Engineer: The binder covers a stretch of strands, helices and loops, including the C-terminal end, on a Nudix hydrolase domain-containing protein from Vibrionaceae.

The target is: MVDKVCPLLLRKQNREILLFKHPLAGVQLVKGTVEPFDCDFFSAAKRELAEESGIELVNHTTYLGAWESGFQEQRWHFVLCECEALPEHWVFHTQDDGGHDFEFFWHEVAKDISSNAHPVFQRALEQVREFIRIGACDVKSYEALFTA

The starting design, a 74-residue minibinder, is: MRRFVTLFDIARAFRENRPRLSPAQRERFLRLAARLAARQGLSIRSEEDISEFYRYFLSPAGIDEGIRRFRRRR

Structure prediction before any mutation:
């Protein structure tokens, strides 16, 4: 079992998710291997996000859950990362594999990925929808915890 | 106000607020934590369970032990 972390960015009341286009492999979510030096999933998520997207300021992190991806025996850990307003689109040049330009864009969560993408990323998007559905159902219950 | 509610957030909030919670508030925490845990095949049955849950879900090594400790019994 290989553990991967997926730093997720959502905006517009969870209607849009940050994705990127790899020039060779197509549309993906940010994802990376949890390393032995990572103190926890939050640290791993912030590190991977910075390394792959250039985002360095994360205001808050929330662990959403683990998911058995069915791909290469990988277990993905979804970490919601809340950031200040980000551009509608940008390109980040990675240093790995001879350098690639990752093109970042916002995707409607409810829409399937209809372009070139490994099937695991469509299944991951479906899992993100489930996390959102579950979380939204409990917002009022959470608020009630603090009622005197 | 938070728009996303997870078992991890409930556990964190419980630990941060415990000295100031009334008995009624502590019961609400337990009920919500138990409900969220059950959705994931886990069992939270006490305030101690809530406090301990947080420690297990920070790393890969912890999460496997946490699943074994908190798995719902048949």

Analyst: Every structure and outcome here is computed, and none is measured. Each trial changes the parent, meaning the best design so far.

Engineer: Binder R28, in helix 2, hydrogen-bonds to the backbone of target A144 and T147. What is the net effect of R28F?

Analyst: A net loss in predicted binding. The variant has no reliable pose. Phenylalanine cannot donate hydrogen bonds, so the target's tail probably loses an anchor.

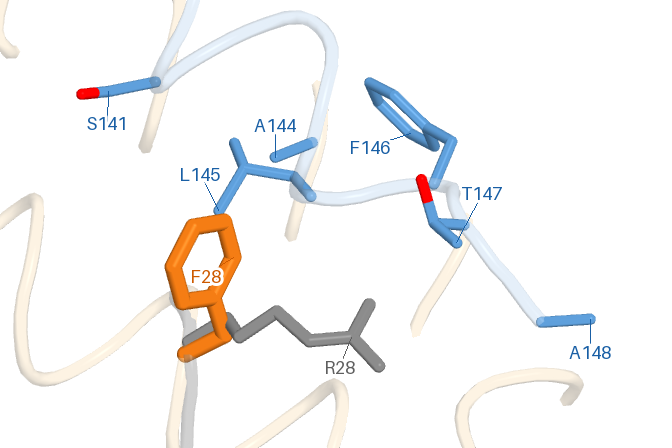
R28F laid onto the parent's pose near target A144 and T147, with the old side chain gray, the new one orange and target residues blue. Here and below, any dashes link polar atoms that lie close in one sampled model; the text goes by what most predictions agree on, which may be fewer bonds.

Engineer: In the same helix, R35 forms a salt bridge with target D138 and a hydrogen bond with S141. Is R35N tighter, looser or the same?

Analyst: About the same, as predicted, so the parent stays. The shorter, neutral asparagine makes no lasting contact, which suggests those bonds add little.

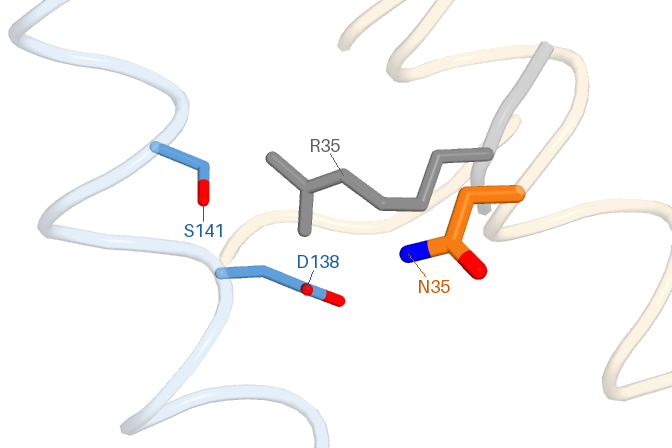
R35N beside target D138 and S141.

Engineer: In the binder's N-terminal loop, F4 rests on target L10, L64, L80, F131 and I132, and V5 on D138, V139 and Y142. How well does F4L+V5I bind?

Analyst: Probably far better, and it becomes the parent. L4 sits against target L80, I132 and A136. I5 touches C137, V139 and Y142 and forms a backbone hydrogen bond with C137. Binder T6 and D9 also gain hydrogen bonds to target T62. The loop seems to seat better, though neither change can take the credit alone.

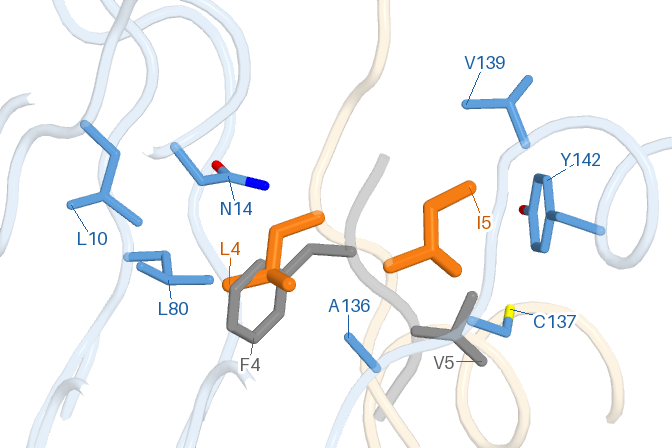
F4L+V5I among target L80, A136, C137, V139 and Y142.

Engineer: F29, in helix 2, lies against target L145 and F146. Is F29I bad news?

Analyst: Yes, predicted binding falls sharply. Isoleucine touches the same residues, but binder I5 and Q25 lose their hydrogen bonds to the target backbone at C137 and F146. Swapping a flat ring for a branched chain may shift the surrounding fit.

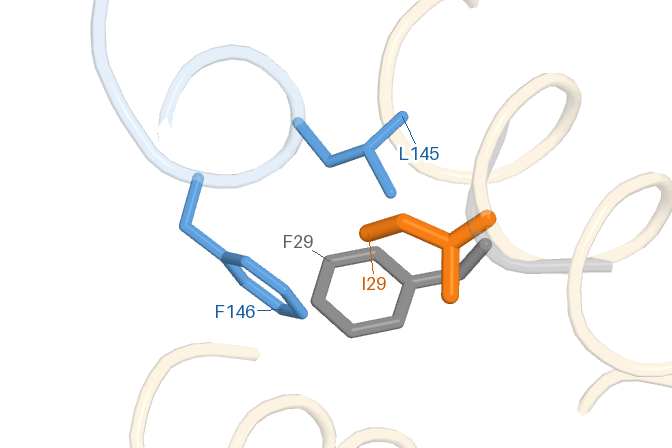
F29I beside target L145 and F146.

Engineer: Binder R2 only grazes target Q13 and V139, while D9, in helix 1, hydrogen-bonds to target H60 and T62. Does R2L+D9L enhance affinity?

Analyst: No, predicted affinity is greatly diminished. No dependable pose emerges. Leucine cannot replace the aspartate's hydrogen bonds, a plausible cause, but R2L may contribute too.

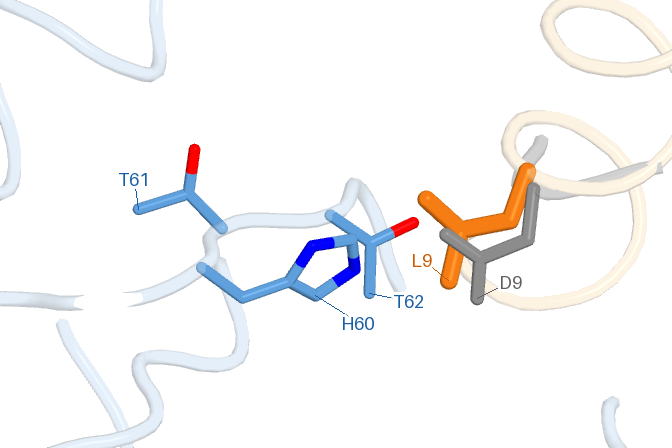
D9L laid onto the parent's pose near target H60, T61 and T62.

Engineer: R3, in the N-terminal loop, forms a salt bridge with target E82. Does R3I make a weaker binder?

Analyst: Yes, much weaker in the prediction, and its placement is uncertain. Isoleucine offers no charge to pair with the glutamate, which likely matters.

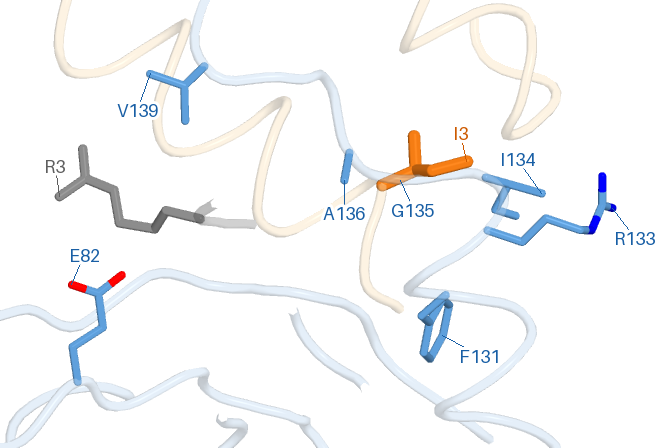
R3I laid onto the parent's pose, with target E82 among the residues drawn.

Engineer: L58, in helix 3, shares a backbone hydrogen bond with target F41. What is the net effect of L58S?

Analyst: A net gain in predicted binding, and this is the new parent. The backbone bond survives, and binder S59 and P60 now touch target D40, although contacts with target D3 and Y63 are lost. A small polar side chain may let this segment settle closer to the acidic loop.

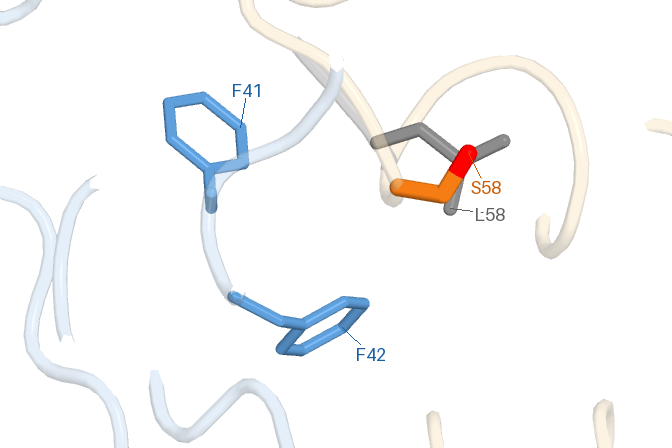
L58S beside target F41 and F42.

Engineer: I67, in helix 4, just brushes target R75. What is the verdict on I67L?

Analyst: About the same predicted binding, so it is not kept. Leucine leans more fully on R75, but that contact apparently adds little.

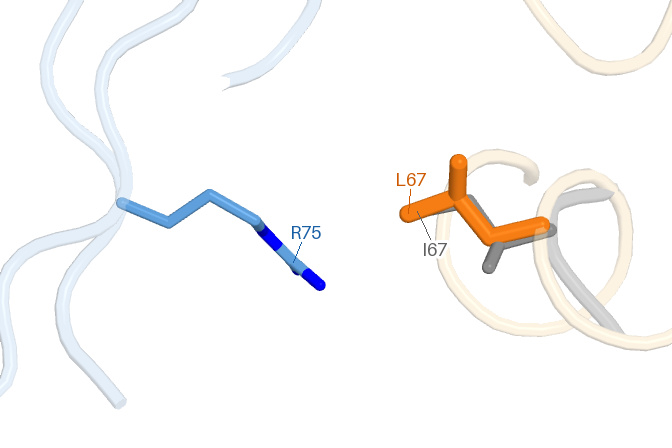
I67L beside target R75.

Engineer: Binder I5 nestles against target C137 and Y142 and bonds to the C137 backbone. How well does I5A bind?

Analyst: Probably far less well. The model finds no convincing pose. Alanine could still make the backbone bond, so the hydrophobic bulk is probably what holds the loop in place.

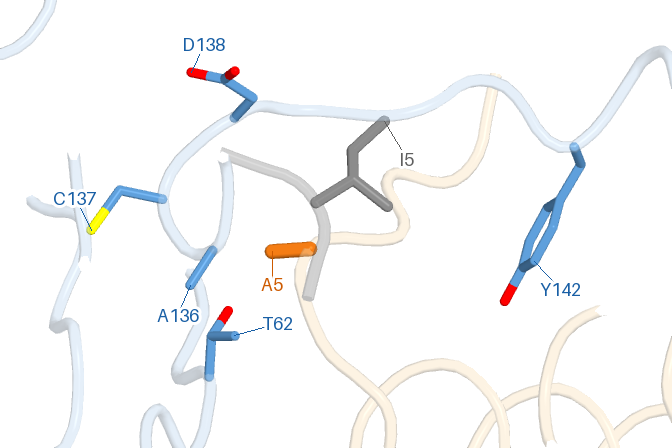
I5A near target C137 and Y142.

Engineer: M1, at the binder's tip, has no persistent target contact in this parent. Is M1Q bad news?

Analyst: Neither good nor bad in the prediction, and the parent stays. Glutamine finds no steady partner either. Binder R3 and L4 gain contacts with target H60 and N14, respectively, to no evident benefit.

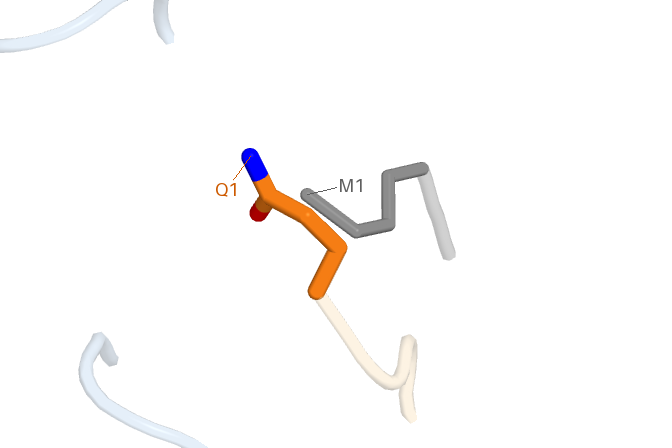
M1Q, with the old binder laid onto the new pose and no target residue close enough to draw.

Engineer: In helix 2, L32 lies on target C137, S141 and L145, and Q40 on I134. Does L32E+Q40L enhance affinity?

Analyst: No, computed affinity drops steeply. The pose becomes unreliable. Pressing a negative charge onto a mostly nonpolar patch is the likelier cause, though the two changes are not separated.

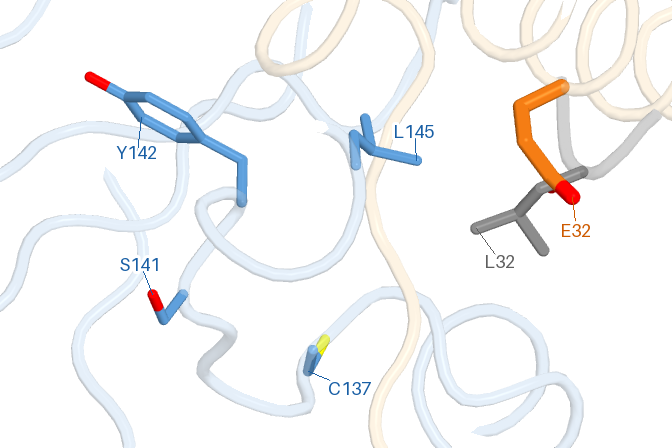
L32E near target C137, S141, Y142 and L145.

Engineer: T6, in the N-terminal loop, hydrogen-bonds to target T62 and the Y63 backbone, and touches L64. Does T6V weaken binding?

Analyst: Yes, greatly, by prediction, and no trustworthy pose remains. Valine has nearly threonine's shape but no hydroxyl, which points to hydrogen bonding with the target strand as this position's job.

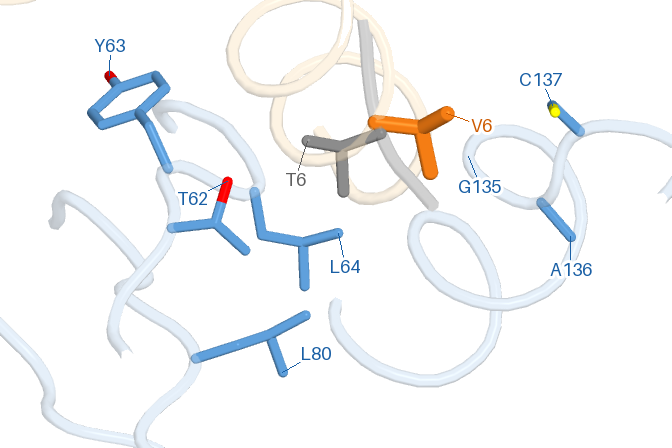
T6V laid onto the parent's pose near target T62, Y63 and L64.

Engineer: F8, in helix 1, meets target F42 and Y63. What is the net effect of F8L?

Analyst: A large net loss in predicted binding. Leucine reaches both rings, but binder T6 and D9 lose their hydrogen bonds to target T62. An aromatic side chain may fill this spot better and keep its neighbours aligned.

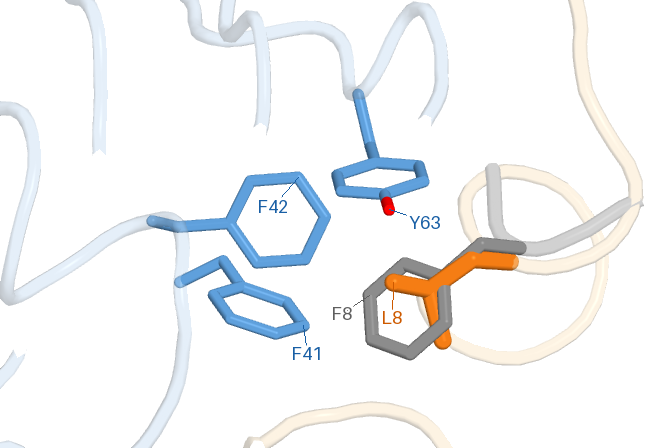
F8L near target F41, F42 and Y63, with the old binder laid onto the new pose.

Engineer: Binder F29 contacts target L145 and F146, and P60, in helix 4, contacts V34, D40 and F41. Is F29Y+P60Y tighter, looser or the same?

Analyst: Far looser, as modelled. Y60 keeps the proline's partners, but Y29 loses target F146, and binder Q25 loses its bond to that residue's backbone. The added hydroxyl may disturb the fit at the tail, or losing proline's rigidity may matter.

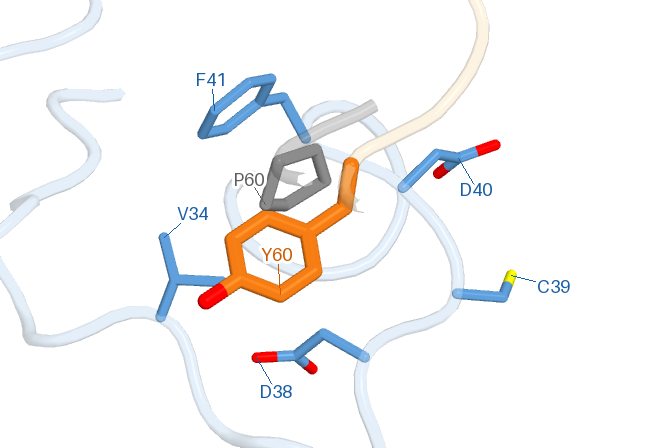
P60Y beside target V34, D40 and F41.

Engineer: Binder L4 sits on target L80, I132 and A136, and R12, in helix 1, hydrogen-bonds to the target T61 backbone. How well does L4F+R12F bind?

Analyst: Probably far less well. F4 adds target L64 and G135 to its contacts, while F12 has no stable partner. The lost arginine bond, crowding at position 4, or both could be responsible.

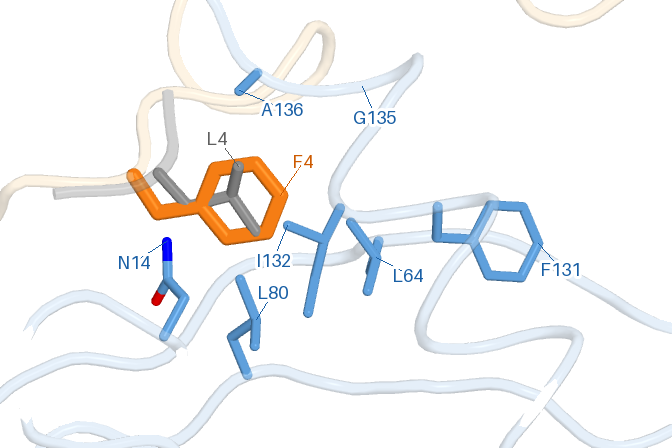
L4F among target L64, L80, I132, G135 and A136.

Engineer: Binder G62, in helix 4, makes no lasting contact with the target. Is G62L bad news?

Analyst: No, it is good news for predicted binding, and it becomes the parent. Leucine has no steady target contact either, and binder T6 and S59 lose contacts with target L64 and D40, so the interface does not explain the gain. Leucine favors helices more than glycine does and may steady helix 4.

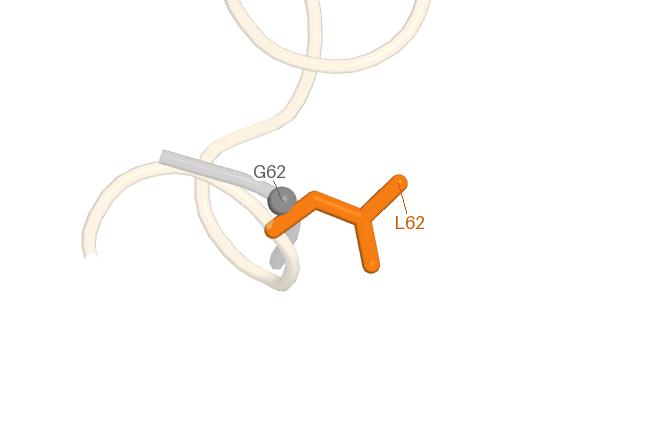
G62L, with no target residue close enough to draw.

Engineer: Which design is best overall?

Analyst: The one carrying F4L+V5I+L58S+G62L. It is predicted to bind far better than the start, with a confidently modelled interface.

Its sequence is: MRRLITLFDIARAFRENRPRLSPAQRERFLRLAARLAARQGLSIRSEEDISEFYRYFSSPALIDEGIRRFRRRR

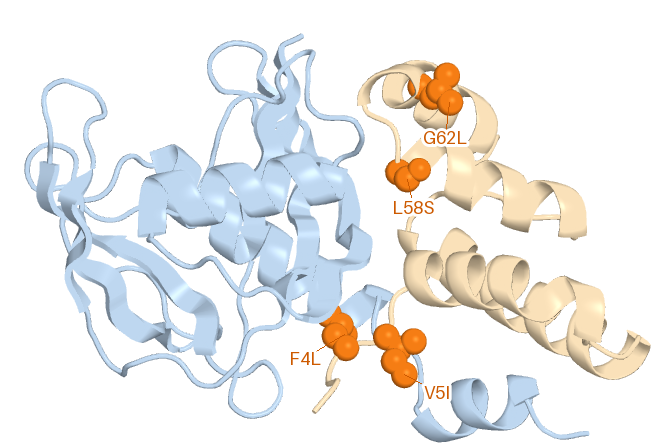
The final complex, with the target pale blue, the binder pale orange and the changed side chains as orange spheres.

Engineer: What does this target want from a binder?

Analyst: The predictions favor a well-seated N-terminal loop, with binder L4 against target L80 and I132, and a sizeable hydrophobe like I5 against C137 and Y142. They favor phenylalanine at binder position 8, facing target F42 and Y63, and at 29, facing L145 and F146.

Among polar contacts, they favor the binder's T6 hydroxyl on the target strand and R28 on the tail backbone. Arginine at binder position 3 is also preferred, although R2 takes over the salt bridge with target E82 in the final model. The case for binder D9, R12, L32 and P60 is less certain, since each changes only alongside another residue. Serine at 58 and leucine at 62 both help, while positions 1, 35 and 67 tolerate the swaps tried.

The predictions argue against replacing those polar anchors with hydrophobes, trading either phenylalanine for an aliphatic chain, shrinking position 5 to alanine and, more tentatively, putting a charge at 32.